# Substitutions in a minibinder against a Sphingomonadales peptidyl-prolyl isomerase

The surface covered on this Sphingomonadales peptidyl-prolyl cis-trans isomerase runs from a methionine-rich helix, across a β-sheet, to an aromatic pocket edged by loops. The 65-residue minibinder met it with two helices and a long tail. All structures and outcomes here were predicted by a model, and none was tested experimentally.

Target sequence: MTEITRVPLQPIAKGALGKLWLGVAAAALAAGGLAWATLPKGVDVDVIKAGTGPSPTVADVVQINYKGMLENGKVFDQAERAVFPVEGVIPGFTQALEKMQKGGKYKVEIPAELAYGAQAQRNPQTGAVEIPANSDLVFEIELLDFKSRAEVEAQMRMMQQLQQQMQAQGGGAAKGGMPKGGMPPQPQ

Starting binder: QPPSPYSERDRRELEQLRDRLREMLREARERGADPAVIAELERLLRIAEFNLAAAFEPPKGFRAQ

The predicted pose of the binder on its target:
Amino acid sequence: MTEITRVPLQPIAKGALGKLWLGVAAAALAAGGLAWATLPKGVDVDVIKAGTGPSPTVADVVQINYKGMLENGKVFDQAERAVFPVEGVIPGFTQALEKMQKGGKYKVEIPAELAYGAQAQRNPQTGAVEIPANSDLVFEIELLDFKSRAEVEAQMRMMQQLQQQMQAQGGGAAKGGMPKGGMPPQPQ
Amino acid sequence: QPPSPYSERDRRELEQLRDRLREMLREARERGADPAVIAELERLLRIAEFNLAAAFEPPKGFRAQ
């Protein structure tokens, strides 16, 4: 984040220093306006319920509840506790996820160019068009959780060790034990 | 889609663990086990289910084509 330098309103050298700071202010406004004008056209993400903490990145995998709809309200897809990599879904969905926080609920509008563009999506069994060409999409999304791929890999190794311990012990003794680093507690 | 770094054996082993955790949770609830025990089993099961889905079973839907 670039910190704005402050200068007194009436510097001694109004001619030179004042013109310099007017030029700096004009350059800052022009840069801000150019940055705004050149921002990629993106998704519209409205917050229904605020989340907390950081947002997912392309290195992450998310768990979400979602409902996907056409502009006319027709639902074309929905699921609960679905797990997706942030990368590898339609680009508008990736952009939306990167703006979310854990525990939040969002209404997302994705322009067709960030969704399926000119490619209609058809039901493979009936041939019926589920998503027409050039459709803008509306999603309602609840971000339940997310993890980095590195965290998934570490937890996979832990789970594999737990499984091997439980197999090696034949079930009885392992059934009652908590392994170091994460085995289930013994029921009482 | 990049290839999974995990084998089919890895998948089966994690599925067995998930199923085992489900059984342990069901039994703990039936016996009225300590709520802390039930919560820890629920946490481990959520991890196993998340990791299975993340590594092996991406859902269908709005995926890039």
């Amino acid at each position: 984040m670039t910190e704005i330098t402050r200068v007194p309103l009436q510097p001694i050298a109004k001619g030179a220093l004042g013109k310099l700071w007017l030029g700096v202010a004009a350059a800052a406004l022009a840069a801000g306006g150019l940055a705004w004008a050149t921002l990629p056209k993106g998704v519209d993400v409205d917050v229904i319920k605020a989340g907390t903490g950081p947002s997912p990145t392309v290195a992450d995998v998310v768990q979400i509840n979602y409902k996907g709809m056409l502009e006319n309200g027709k639902v074309f897809d929905q699921a609960e506790r679905a797990v997706f990599p942030v990368e590898g879904v339609i680009p508008g969905f990736t952009q939306a996820l990167e703006k979310m926080q854990k525990g939040g609920k969002y209404k997302v509008e994705i322009p067709a160019e960030l969704a399926y563009g000119a490619q209609a999506q058809r039901n493979p069994q009936t041939g019926a068009v589920e998503i027409p060409a050039n459709s803008d999409l509306v999603f309602e999304i609840e971000l339940l959780d997310f993890k980095s791929r590195a965290e998934v890999e570490a937890q996979m190794r832990m789970m594999q060790q737990l499984q091997q311990q439980m197999q090696a012990q034949g079930g009885g003794a392992a059934k009652g034990g908590m392994p170091k680093g994460g085995m289930p507690p013994q029921p009482q | 889609q990049p290839p999974s770094p995990y084998s089919e054996r890895d998948r089966r082993e994690l599925e067995q663990l998930r199923d085992r955790l489900r059984e342990m949770l069901r039994e703990a609830r039936e016996r009225g086990a300590d709520p802390a025990v039930i919560a820890e089993l629920e946490r481990l099961l959520r991890i196993a289910e998340f990791n299975l889905a993340a590594a092996f079973e991406p859902p269908k839907g709005f995926r890039a084509q």

Initially, binder L14, L17 and I47 lay against the target helix around M159, binder F50 rested on the sheet, and binder F62 occupied the pocket. Each design was built from, and compared with, the baseline: the best binder up to that point.

## F56->M + R63->Y

F56->M + R63->Y, both in the tail, was predicted to be neutral, and the baseline stood. M56 gave up the phenylalanine's contact with target M156. Y63 replaced a loosely engaged arginine, meeting target F84, G88 and V89 and hydrogen bonding to P85 and Y116. The binder also repositioned, and gains and losses may have cancelled.

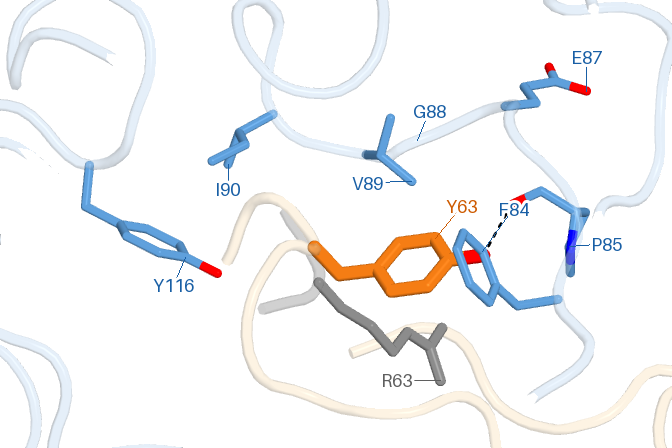
R63->Y near target F84, P85, V89 and Y116, with the old side chain gray, the new one orange and target residues blue. In every panel, a dashed line is a polar contact in that particular model; the discussion ignores those that don't recur across predictions.

## R20->I

Predicted affinity decreased with R20->I in the first helix, so it was not kept. Arginine had lain against target M166, which isoleucine only grazed. The short, branched side chain probably lacked the necessary reach.

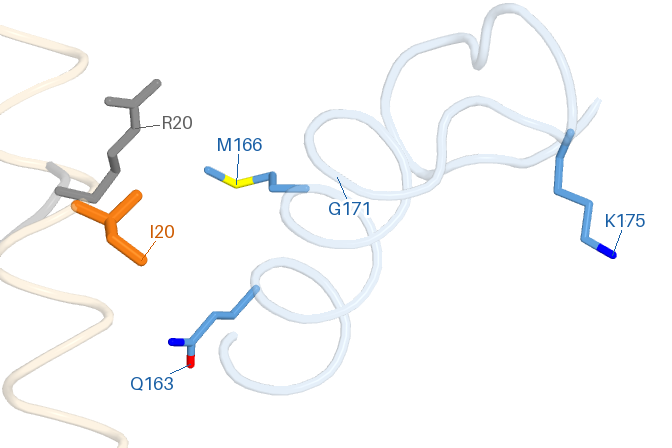
R20->I with target Q163, M166 and G171.

## F50->L + A53->R

F50->L + A53->R, in the second helix, was predicted to be strongly deleterious and was discarded. No reliable binding arrangement emerged. F50 had covered target V61, V62, Q63, V83 and K147, while A53 sat against V83. Losing the broad ring or crowding a charge against valine could each be responsible.

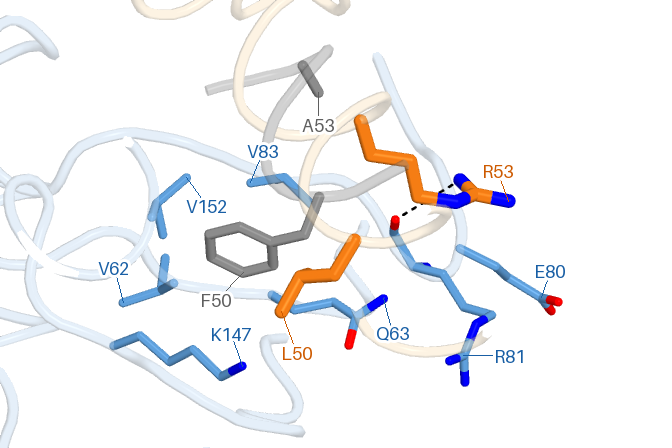
F50->L + A53->R beside target Q63, V83 and K147.

## A48->M

The modelled interaction got stronger with A48->M in the second helix, and this became the baseline. Alanine had scarcely reached target M159; the longer, flexible methionine settled against it, plausibly burying more nonpolar surface. Elsewhere, binder N51 gained a hydrogen bond to target K147, and binder Q16 lost one to target Q163.

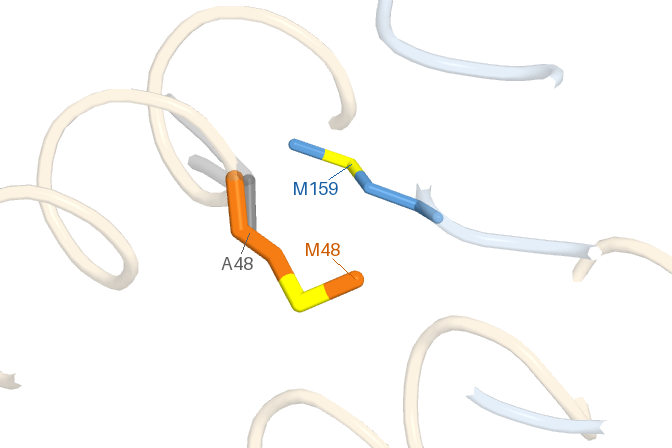
A48->M next to target M159.

## L41->I

L41->I, earlier in the same helix, left predicted affinity essentially unchanged and was not adopted. Leucine's contact with target M178 disappeared, as did those of binder M24 with M178 and binder I47 with target M159. The target loop carrying M178 seemed to contribute little.

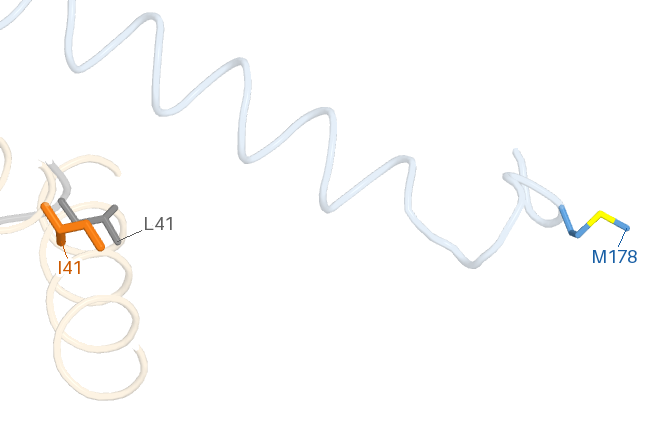
L41->I and target M178.

## A54->I

Predicted binding was much weaker with A54->I, just past the second helix, and alanine stayed. Isoleucine retained the contact with target V152 and added V61 and V83, while binder F62 lost target V89. These contacts do not explain so large a drop, though branching close to the backbone may have strained the start of the tail.

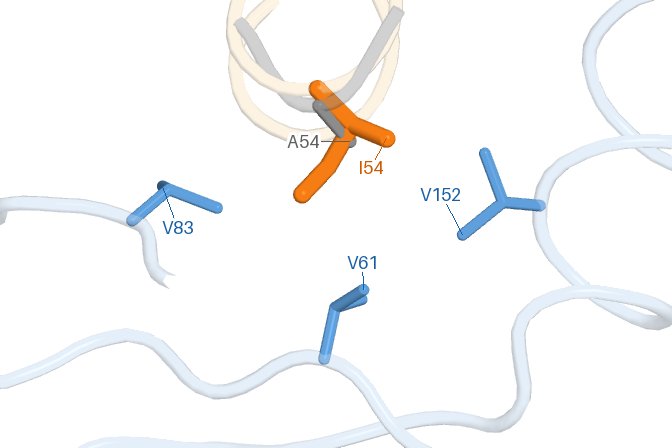
A54->I among target V61, V83 and V152.

## L17->A + L52->R

L17->A + L52->R, one in each helix, sharply decreased predicted affinity and was dropped. L17 had spanned target M159, L162, Q163 and M166, whereas alanine reached only Q163. Position 52 stayed marginal to target M156, and binder R63 lost its backbone hydrogen bond to target Y116. The stripped hydrophobic contact is the likelier cause, but it was not tested alone.

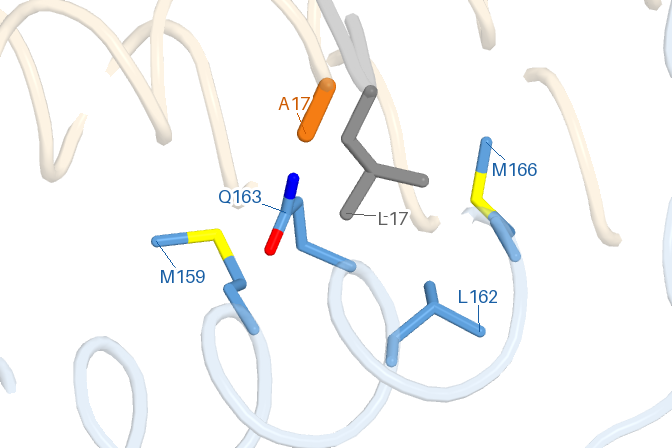
L17->A facing target M159, L162, Q163 and M166.

## Y6->Q + G61->N

With Y6->Q + G61->N, in the N-terminal loop and tail respectively, the modelled interaction got weaker and the baseline held. Tyrosine had touched target M156 and hydrogen bonded to E153; glutamine found no lasting partner. N61 made a hydrogen bond to target D77 that glycine had lacked, but binder R63 lost its bond to target Y116. Either substitution could have done the damage.

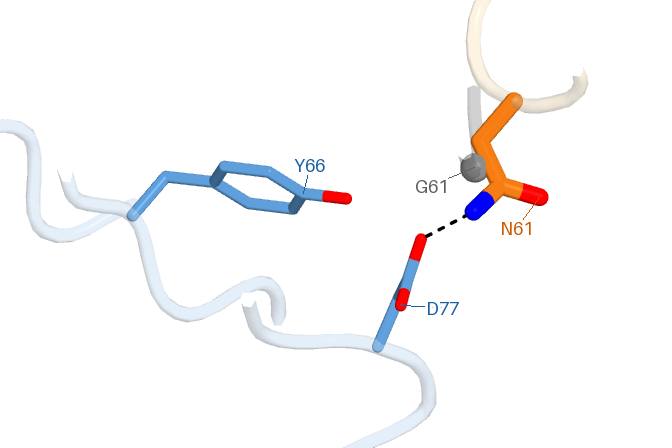
G61->N near target Y66 and D77.

## Y6->W + A54->N

Y6->W + A54->N was predicted to be highly deleterious and went no further. The model could not place the binder with confidence. Tryptophan removed the tyrosine hydroxyl beside target E153, and asparagine brought a polar amide to a site next to target V152. Neither effect could be singled out.

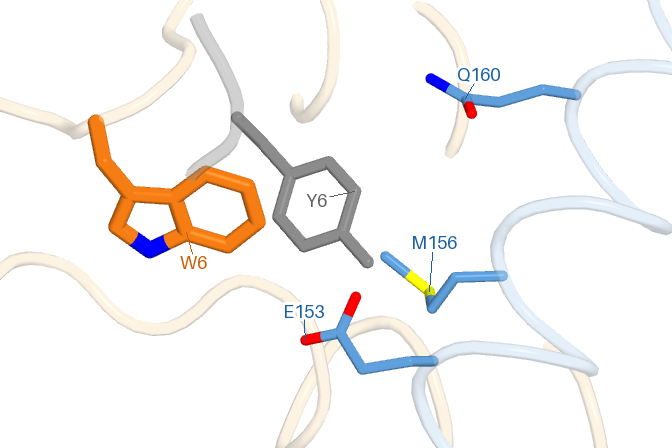
Y6->W laid onto the earlier design's pose, with target E153, M156 and Q160.

## A54->L + K60->R

Predicted affinity increased with A54->L + K60->R, making this pair of tail substitutions the new baseline. L54 traded alanine's contact with target V152 for V61, V83 and F84. K60 had only brushed target F84, but R60 met P124, formed a salt bridge with E130 and hydrogen bonded through its backbone to Y116.

Binder A55 also gained a backbone hydrogen bond with target V83, and binder P58 settled onto target F84 and G88, while binder N51 lost target K147 and V152. The tail appeared better seated, though neither substitution could be credited alone.

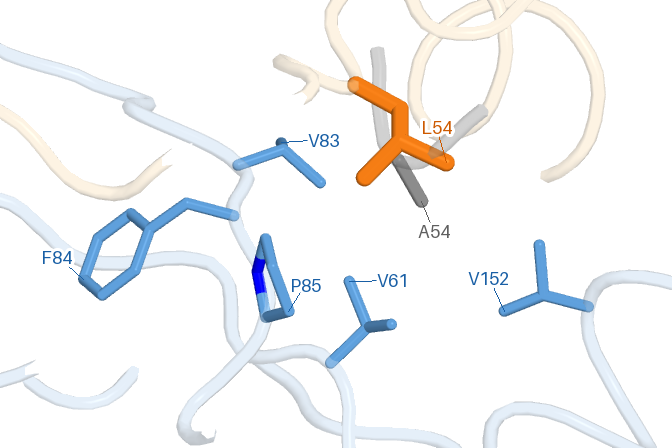
A54->L with target V61, V83, F84 and V152.

## R63->Y

R63->Y, now on its own, was predicted to be deleterious, so arginine remained. Tyrosine touched target P85 but gave up the backbone hydrogen bond to Y116. The recently gained contacts of binder A55 and P58 also vanished. Disturbing this new arrangement may explain why a substitution tolerated in the earlier pair was costly here.

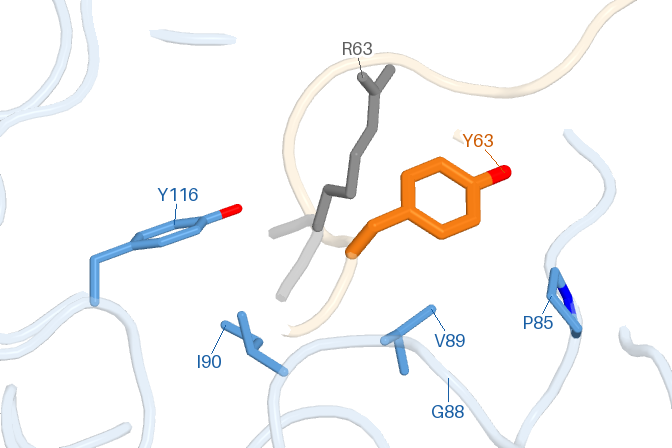
R63->Y near target P85, V89 and Y116.

## P58->G + F62->I

Predicted binding was weaker for P58->G + F62->I, and both tail residues were left as they were. Glycine gave up most of proline's contact with target F84, G88 and V89, and probably loosened the chain. I62 stayed in the pocket with its backbone hydrogen bonds intact, but lost side-chain contact with target Y66 and I90. The cost could not be divided between them.

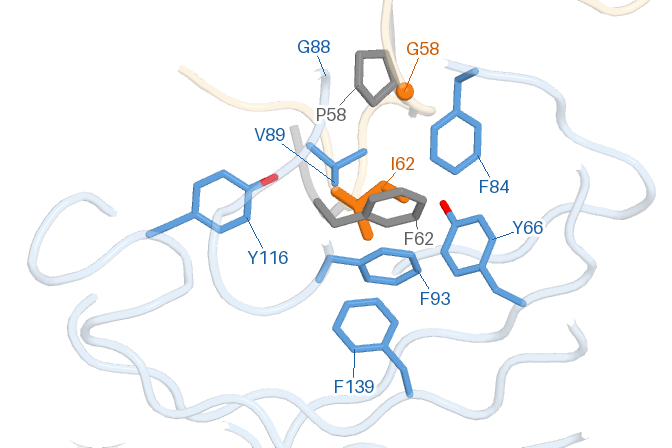
P58->G + F62->I with target Y66, F84, V89, F93 and F139.

## A53->Y + P59->I

A53->Y + P59->I greatly weakened the modelled interaction and was set aside. No dependable complex was predicted. Tyrosine may have been too bulky for alanine's place against target V83, while isoleucine removed a rigid proline that had rested on target Y66 and F84.

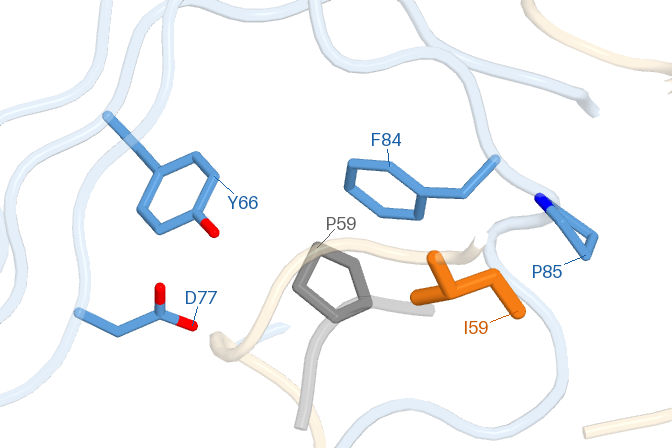
P59->I laid onto the earlier design's pose, beside target Y66 and F84.

## F62->W + R63->Y

Predicted affinity decreased with F62->W + R63->Y, leaving the baseline in place. The binder moved, and W62 lay outside the pocket, against target F76, E130 and I131, hydrogen bonding to the F76 backbone. The backbone bonds to target I90, Y116 and V83 were lost, and Y63 made only glancing contact. The indole may have been too large, although R63->Y had been unfavorable by itself.

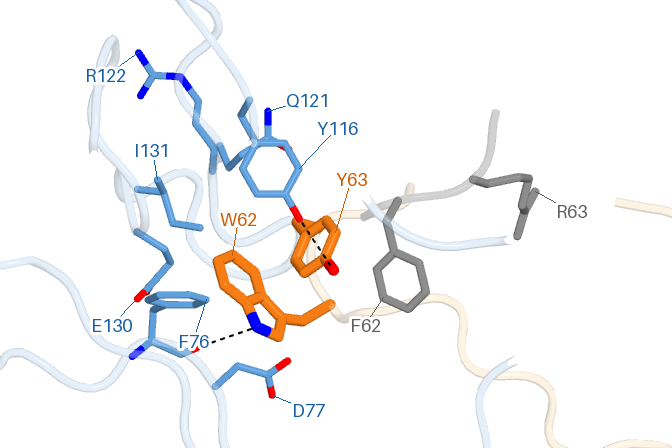
F62->W + R63->Y, with the old binder laid onto the new pose, near target F76, Y116, E130 and I131.

## M48->A + F62->L

M48->A + F62->L was predicted to be beneficial and became the baseline. Restoring alanine in the second helix largely gave up that position's contact with target M159. In the pocket, L62 retained target Y66, F84, F93 and F139 and the backbone bond with I90, but lost contact with V89 and Y116. Binder R20 gained a hydrogen bond to the target G171 backbone, and binder I47 reached target M158.

Since methionine had helped earlier, leucine may have driven the gain by fitting the pocket more easily, but it was never isolated.

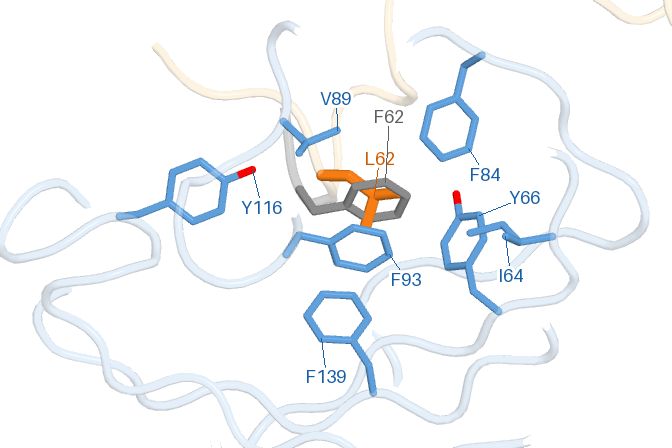
F62->L among target Y66, F84, F93 and F139.

## L44->P + A48->G

The modelled interaction got far weaker with L44->P + A48->G, which was not retained. The binder had no convincing placement. L44 had contacted target M159, L162 and M178, while A48 had contributed little directly. Proline and glycine both destabilize helices, so the second helix itself may have suffered.

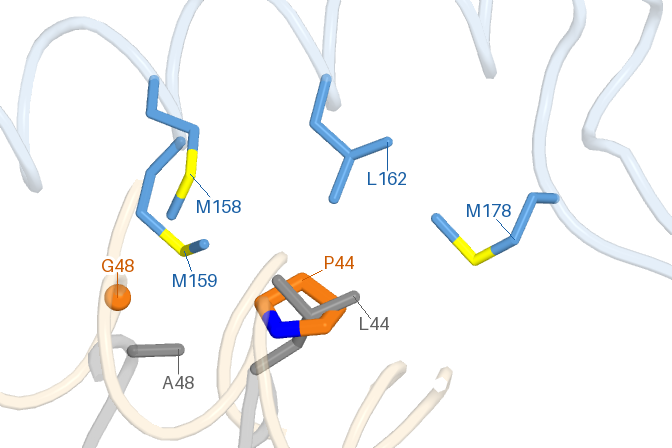
L44->P + A48->G laid onto the earlier design's pose, with target M159, L162 and M178.

## M24->K + A64->Y

For M24->K + A64->Y, predicted binding was about the same, and the baseline stayed. K24, in the first helix, lay closer against target M166 than methionine had. Y64, in the tail, kept the backbone bond with target G88 and added contact with I90 and P91. Binder R20 switched its hydrogen bond from target G171 to M166. These peripheral changes brought no evident net benefit.

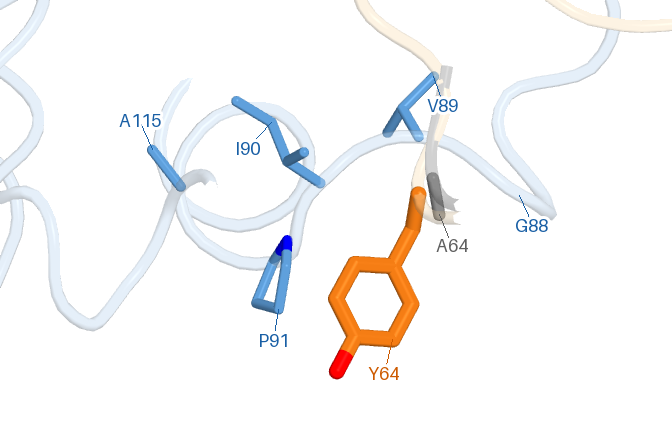
A64->Y near target G88, I90 and P91.

## L17->F + L54->I

L17->F + L54->I was predicted to be deleterious, so both leucines stayed. Each replacement kept the old contacts and added to them, F17 reaching target M166 and I54 reaching target V152. However, binder Q16 and R20 lost their hydrogen bonds to target Q163 and G171. Isoleucine's earlier showing at position 54 made it a suspect, without clearing phenylalanine.

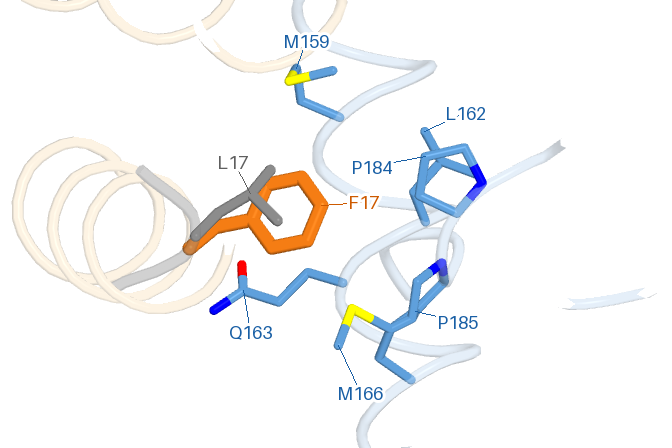
L17->F beside target M159, L162, Q163 and M166.

## The resulting binder

The best design carried A54->L + K60->R + F62->L, with position 48 back at alanine. Its predicted binding was much stronger than the starting binder's, and its interface was modelled with confidence.

Final binder: QPPSPYSERDRRELEQLRDRLREMLREARERGADPAVIAELERLLRIAEFNLALAFEPPRGLRAQ

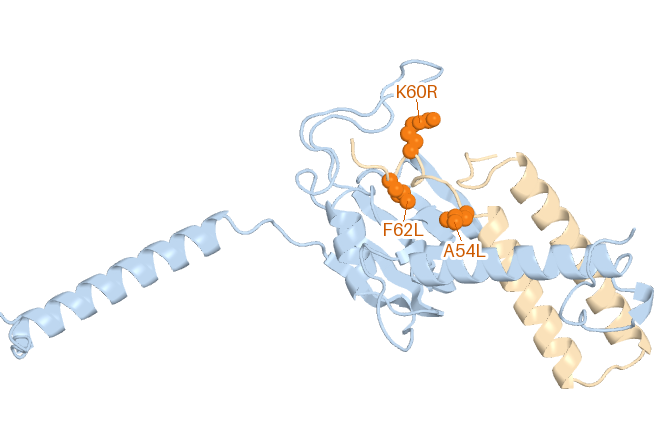
The whole final complex, with the target pale blue, the binder pale orange and side chains that differ from the start as orange spheres.

## What this target wants

Along the target helix from M156 to M166, the predictions favored aliphatic side chains on intact helices, supplied by binder L14, L17, L44 and I47, with a long arginine at position 20. Over the sheet around target V61 and V83, they favored binder F50, a small residue at 53 and leucine at 54.

In the tail, the favored combination placed binder P58 and P59 against target F84, arginine at 60, and leucine at 62 in the aromatic pocket. Backbone hydrogen bonds to target V83, G88, I90 and Y116 held this stretch in the model.

The predictions argued against isoleucine at binder position 20 or 54, and tyrosine at 63 once the tail was reseated. Evidence from pairs also cautioned against bulk at 53, tryptophan at 62, shortening L17, replacing Y6 or the tail prolines, and putting proline or glycine in the second helix. Extra contacts alone did not reliably increase predicted affinity.